The starting design is a 64-residue minibinder with three helices, set against a Lon N-terminal domain-containing protein from Idiomarinaceae. Its first helix makes most of the contacts, flanked by its N-terminal loop and parts of the other two helices. All structures and binding outcomes here are computed predictions, not measurements.

Target sequence: MQQYQQLQLFPLTSHIMPGGRMKLKVFEPRYTRLVKECLQNNSEFVVAMFNNEHATTSSDYLLPYATTVKIIDFEPRDDGLLGITVEGKSRVRIDEHWSESDKLRFGKIEYLENWPELSLDNAADKLKTRLQEAFETYPELSELLPDLGYEKLDWVCSRWLEILPLDVYTKQELIRCESCLKAKEYLLDLIR

Starting binder sequence: MKKLDIDENLPDVIMFYYELTQAFINNEPLSDEEIEELIEKYGGSSEVFKYIAEEYRKLRALVQ

The two are predicted to dock like this:
Amino acid sequence: MQQYQQLQLFPLTSHIMPGGRMKLKVFEPRYTRLVKECLQNNSEFVVAMFNNEHATTSSDYLLPYATTVKIIDFEPRDDGLLGITVEGKSRVRIDEHWSESDKLRFGKIEYLENWPELSLDNAADKLKTRLQEAFETYPELSELLPDLGYEKLDWVCSRWLEILPLDVYTKQELIRCESCLKAKEYLLDLIR
Amino acid sequence: MKKLDIDENLPDVIMFYYELTQAFINNEPLSDEEIEELIEKYGGSSEVFKYIAEEYRKLRALVQ
Repeated sequence: MQQYQQLQLFPLTSHIMPGGRMKLKVFEPRYTRLVKECLQNNSEFVVAMFNNEHATTSSDYLLPYATTVKIIDFEPRDDGLLGITVEGKSRVRIDEHWSESDKLRFGKIEYLENWPELSLDNAADKLKTRLQEAFETYPELSELLPDLGYEKLDWVCSRWLEILPLDVYTKQELIRCESCLKAKEYLLDLIR
Repeated sequence: MKKLDIDENLPDVIMFYYELTQAFINNEPLSDEEIEELIEKYGGSSEVFKYIAEEYRKLRALVQ
């Protein structure tokens, strides 16, 4: 029997990789519903990337490679809205997506294996060094992370893909890969 | 965008991008005037800042 997974989708301008963290302000009723259901069911949802070139009614509105996230903290905000902190868990591909009547999107999800852990080698040392520079200059960029995995190439590449202003199609080409090696190659060419 | 101008400005470029995306996620998208003020704060008029700002304006238009 084929196993199918349907998850709620949260479209964002940002990208999150497994092990990444971000804070979200929940201000729309459809996303309040999403948070409530995920907390009640102890379940994950998908953070998906916008396709900047298409309207929200287009089938091309969301890009296919994404990450599931788990809510790891929540707090009421002073303005009466809900803030949540999420952590990336699993790489996925969104095979189909649709909206329900409240405009909350759901997707038919194929789980992918997370990138294998690879050790940082000497050739990639500048990726570590330049990432450390960014996080030391602007601590906001890393303040949510529980620890800094600089010895892991996949961790370093993942953080770079989260913080660099790469065009969404480039991000998709890199995150769809089954390892960080294409991202490593791309980042070494980009970052001097 | 094939290459970034990333020498001494890379942390500033990253932080500029971070502020734009955080403003959007928080449902407080920046006006054109606020974007220009932020560009000036982080390093002026290099092509990478212009590119990021244009991508942001496209996204802002999608939600209006």

Binder L10, I14 and Y17 lie along a largely nonpolar target surface that includes W160, I163, L164 and P165, while binder P11, D12 and M15 gather around target Y138. The far end of helix 1 reaches target T13, K25 and F27. Each mutant is compared with the incumbent, the best design up to that point.

Note on I25->L with Y51->F: predicted binding stays put. In helix 1, the new leucine keeps the contact with target L24 and adds target L12. In helix 3, binder Y51 only grazes target P165 and D167, and phenylalanine makes no lasting contact. Both replacements are conservative, and the starting design remains the incumbent.

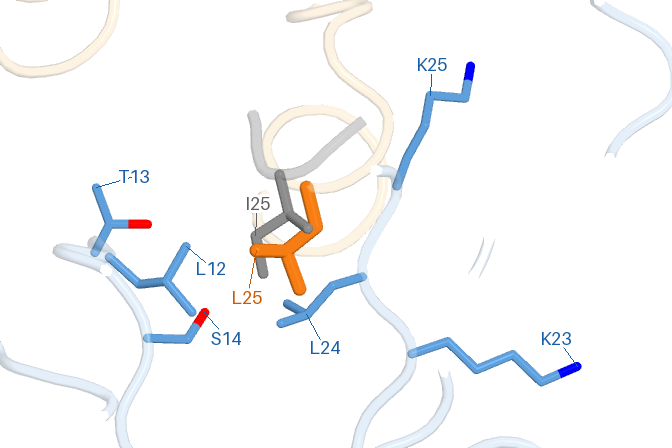
I25->L beside target L12 and L24, with the old side chain gray, the new one orange and target residues blue. Only one of the repeated predictions is pictured each time, with dashes for its possible hydrogen bonds; some don't hold up in repeat predictions, and the text doesn't count them.

Consider I6->V with P11->N. The modelled affinity is neither raised nor lowered. The shorter valine in the N-terminal loop loses target L190 and merely brushes target R130. Asparagine in helix 1 gives up target E133 but stays against A134, T137 and Y138, hydrogen bonding to T137. Losses and gains may offset each other, and neither replacement is kept.

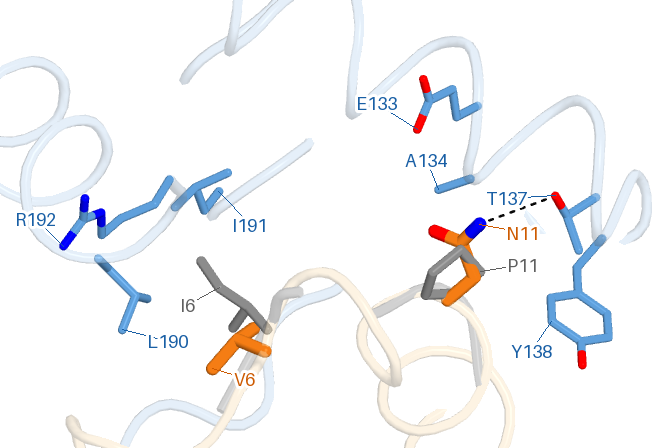
P11->N and I6->V with target E133, A134, T137, Y138 and L190.

With F24->L, the complex is predicted to be more tightly bound. This helix 1 position rests against target T13 both before and after, so the contacts do not explain the gain. A smaller aliphatic side chain may simply fit there more easily than a ring. This mutant becomes the incumbent.

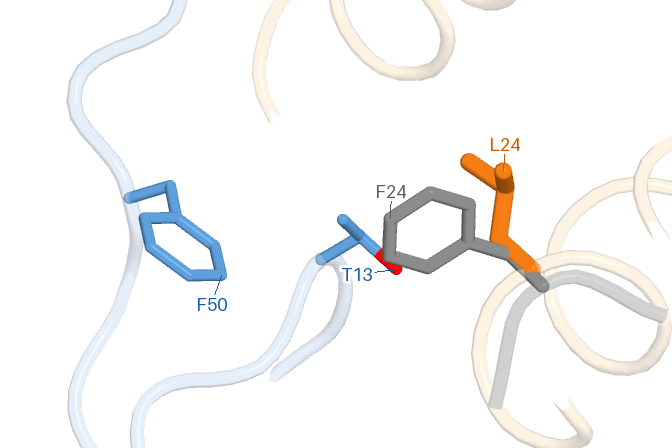
F24->L with target T13 and F50.

Where M1->L is made, computed affinity is preserved. Methionine at the binder's N-terminus only skims target D167, T170 and Y186, whereas leucine settles against target P165, L166 and L190. Binder D7 also gains a hydrogen bond to the backbone of target R192. The nonpolar patch suits leucine chemically, yet the incumbent stands.

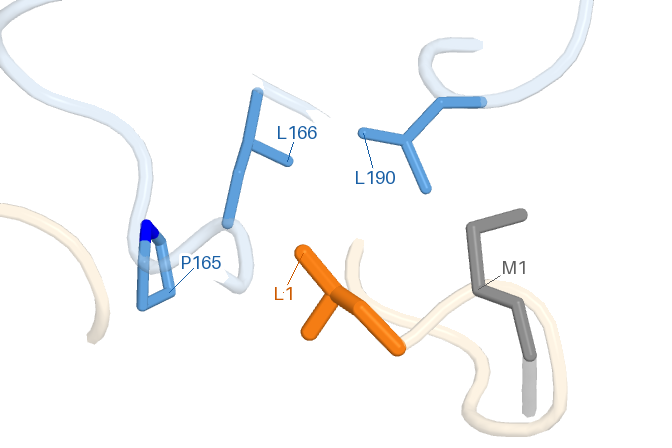
M1->L with target P165, L166 and L190, the old binder laid onto the new pose.

Note on P11->H with Y18->L: predicted binding goes down sharply. Histidine retains the proline's neighbors and hydrogen bonds to target T137, while leucine, further along helix 1, keeps target L141 and adds I163. Elsewhere, binder I14 loses target W160 and binder Y42 loses target Y138. The helix may be seated differently, but neither replacement can be singled out, and both are discarded.

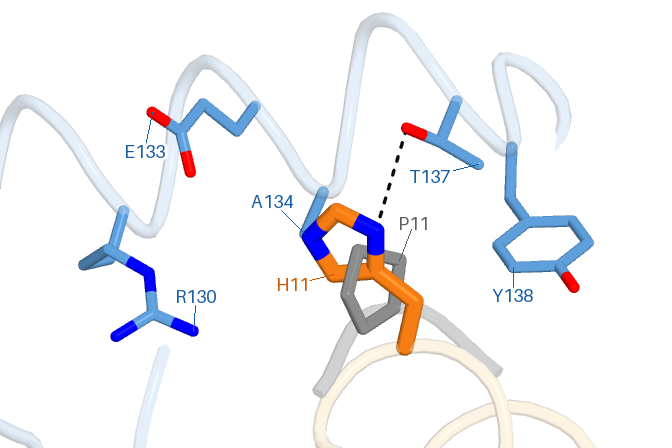
P11->H with target E133, A134, T137 and Y138.

Consider I14->V with N27->G. Expected affinity is essentially unchanged. Valine in helix 1 still meets target L141 and I163 but no longer reaches W160 or L164. Glycine, in the loop after that helix, all but loses target F27. New contacts from binder V13 to target P165, and from binder I25 to target L12 and S14, may compensate. The incumbent is retained.

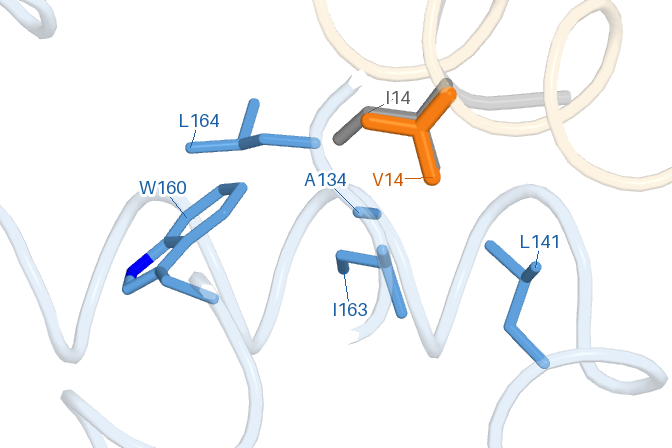
I14->V with target L141, W160, I163 and L164.

With D12->E and N27->Q, the modelled complex seems just as tightly bound. Each side chain grows by one methylene and keeps its role: glutamate in helix 1 hydrogen bonds to target Y138, now also leaning on it, and glutamine stays against target F27. Binder K3 loses its salt bridge to target D189, while binder D7 gains a hydrogen bond to the target R192 backbone. Neither replacement is adopted.

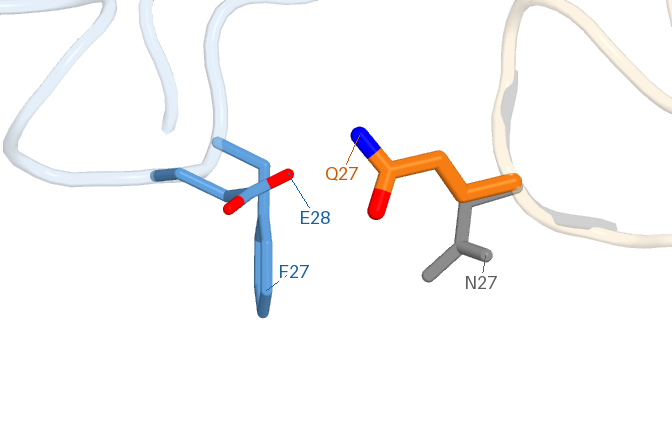
N27->Q with target F27 and E28.

Where I14->V is made alone, predicted affinity holds. Target W160 and L164 again drop out of reach, and binder V13 again picks up target P165. This hydrophobic site evidently tolerates a smaller branched side chain without rewarding it, so isoleucine stays.

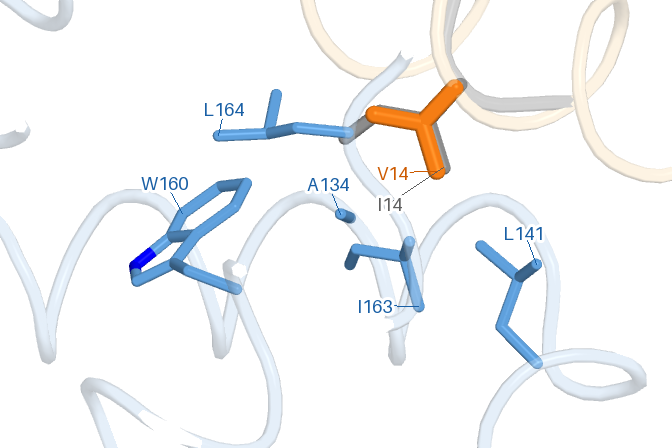
I14->V among target A134, L141, W160, I163 and L164.

Note on N27->A: computed binding stays level. Alanine touches target F27 just as asparagine does, which suggests that the amide contributes little in this loop. The incumbent is unchanged.

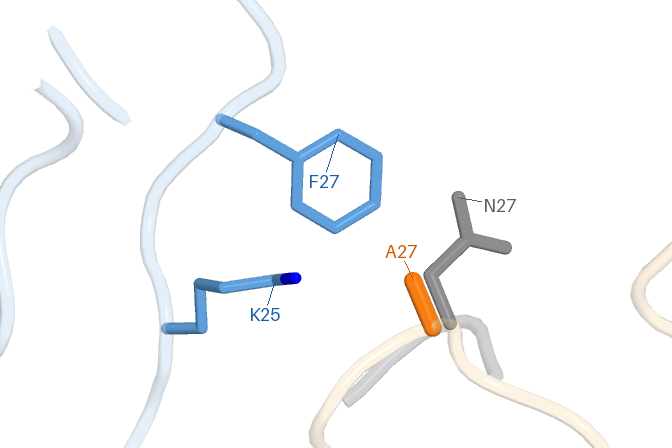
N27->A with target K25 and F27.

Consider I14->L with L62->R. Predicted affinity is about that of the incumbent. Leucine keeps target W160, I163 and L164 but releases L141. Arginine, near the end of helix 3, gives up target F50 and hydrogen bonds to the backbone of target N52 and H54; binder V63 also loses F50. The trade of nonpolar for polar contacts brings no evident advantage and is not kept.

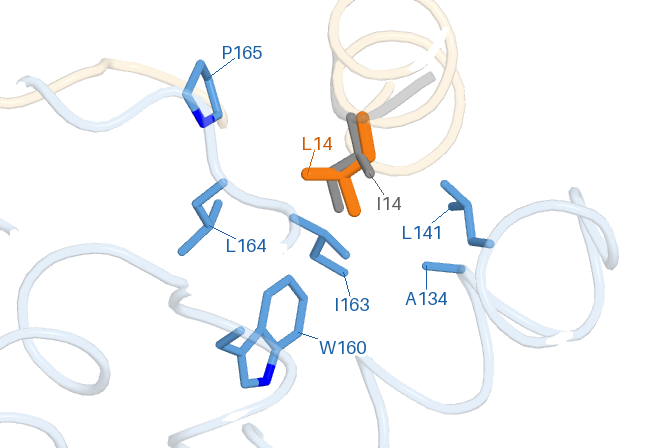
I14->L with target L141, W160, I163 and L164.

With I6->L, the complex is modelled as equally tightly bound. Both isomers lie against target L190, so branching appears to matter little at this loop position. Isoleucine remains.

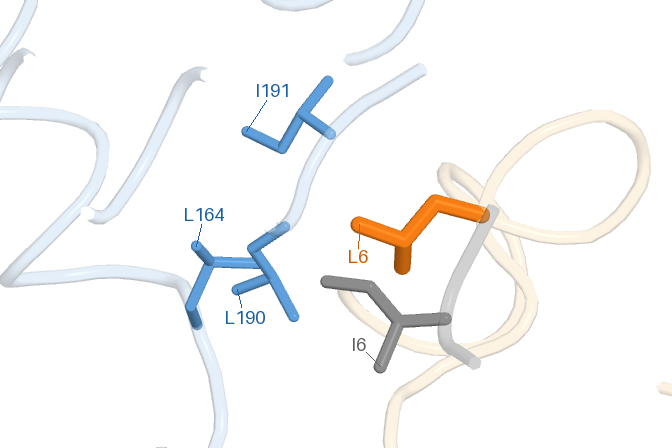
I6->L with target L164, L190 and I191.

Where M1->L and D7->N are made together, predicted affinity climbs. Leucine again covers target P165, L166 and L190. In the same loop, binder D7 forms a salt bridge with target R130 and touches R192. Asparagine replaces that bridge with hydrogen bonds to R130, bonds to the backbone of target L190 and R192, and lies against I191 and R192. Binder K2 takes over from K3 in pairing with target D189 and also meets target Y186.

Unlike a carboxylate, an amide can donate hydrogen bonds to backbone carbonyls, which may secure the loop against the target's C-terminus. Since M1->L alone makes no clear difference, the gain probably needs D7->N, though the two may cooperate. Both pass into the new incumbent.

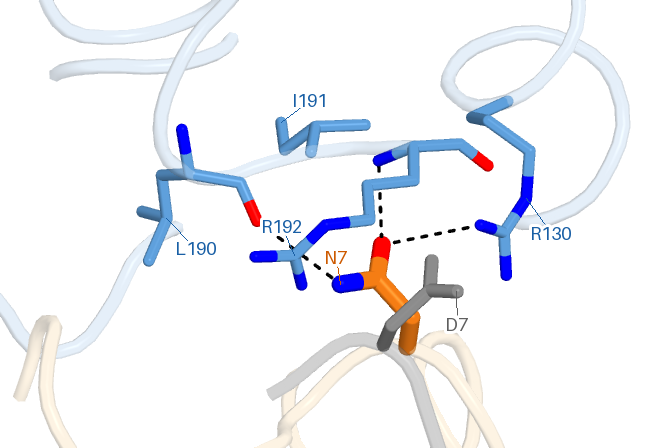
D7->N with target R130, L190, I191 and R192.

Note on N9->G with N26->F: binding is predicted to stay where it is. Binder loop position 9 has no persistent target contact in either form. At the end of helix 1, phenylalanine adds target K23 and retains both the contact and the hydrogen bond with target K25. That bond involves backbone, which may explain why it survives the replacement. The incumbent stays.

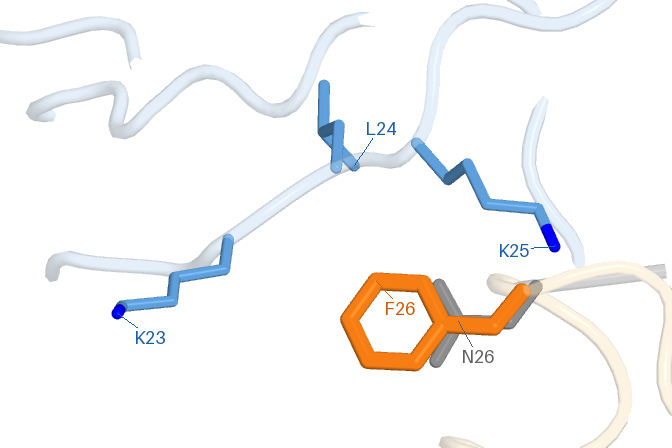
N26->F with target K23, L24 and K25.

Consider N7->E with M15->A. The computed affinity is lowered. Glutamate keeps only a backbone hydrogen bond with target R130, losing the links to target L190, I191 and R192, and binder L1 and K2 shed contacts too. Alanine in helix 1 still touches target Y138 but falls short of E140 and L141. Either the lost amide or the lost bulk could be responsible, and both replacements are rejected.

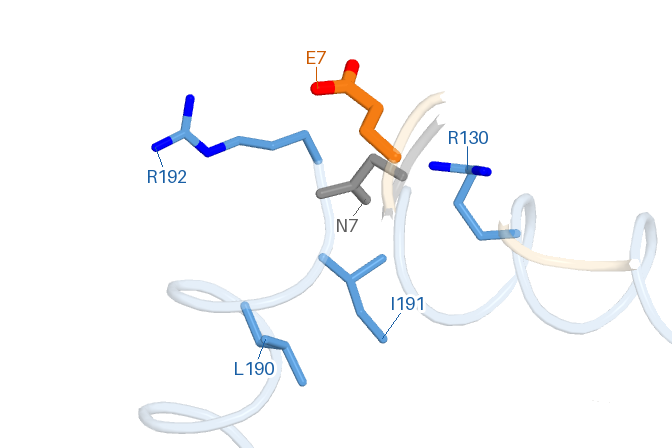
N7->E with target R130, L190, I191 and R192.

With N26->F alone, the predicted complex is about as tight as before. The ring lies against target K23, K25 and R77, plausibly along their aliphatic stems, and the backbone hydrogen bond with K25 persists. Binder I25 shifts from target S14 to target L24. The broader contact earns nothing evident, so asparagine stays.

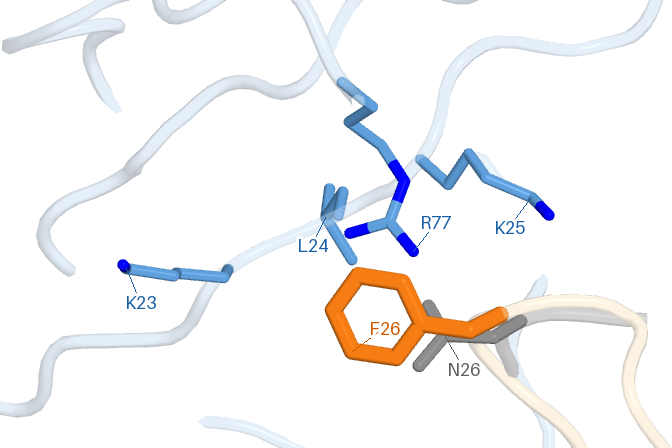
N26->F with target K23, K25 and R77.

Where N26->F is paired with N27->G, modelled affinity is maintained. Phenylalanine spreads over target K23, L24, K25 and R77, and its backbone hydrogen bond moves to R77. Glycine leaves target F27, and both it and binder I25 form backbone hydrogen bonds with target K25. This edge of the interface apparently accepts several arrangements, and the incumbent stands.

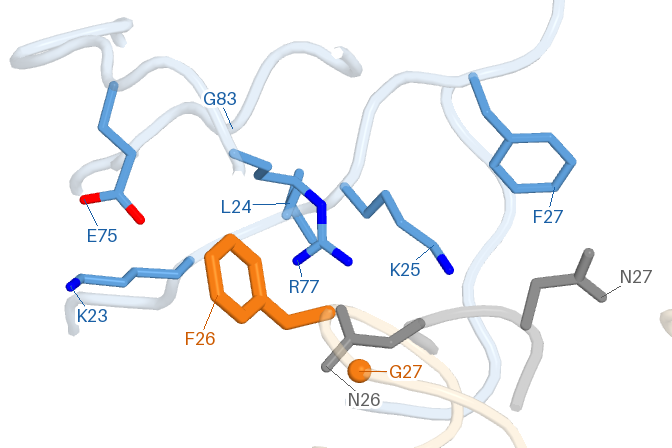
N26->F and N27->G with target K23, L24, K25, F27 and R77.

The best design overall carries M1->L, D7->N and F24->L. It has a confidently modelled interface and is predicted to bind better than the starting design.

Final binder sequence: LKKLDINENLPDVIMFYYELTQALINNEPLSDEEIEELIEKYGGSSEVFKYIAEEYRKLRALVQ

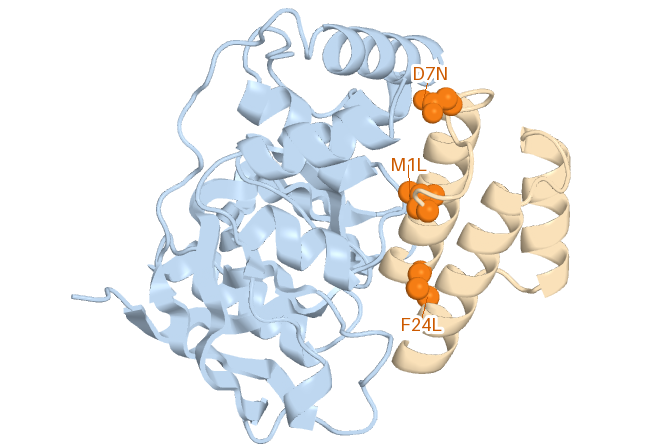
The whole final complex, with the target pale blue, the binder pale orange and side chains that differ from the start as orange spheres.

For this target, the predictions favor a largely nonpolar face on binder helix 1, anchored by the N-terminal loop. Binder L10, I14, M15, Y17 and Y18 cover the surface around target L141, W160, I163 and P165, and position 14 accepts isoleucine, valine or leucine. Binder position 12 hydrogen bonds to target Y138 as either acidic residue. At binder position 24, leucine is preferred to phenylalanine against target T13. In the loop, the favored combination is asparagine at position 7, bonding to target R130 and the C-terminal backbone, with leucine at position 1 on the neighboring hydrophobic patch.

The predictions argue against histidine at binder position 11 together with leucine at 18, and against glutamate at 7 together with alanine at 15, without apportioning blame within either pair. Binder positions 25 to 27 tolerate the replacements tried, but extra contacts there bring no predicted gain.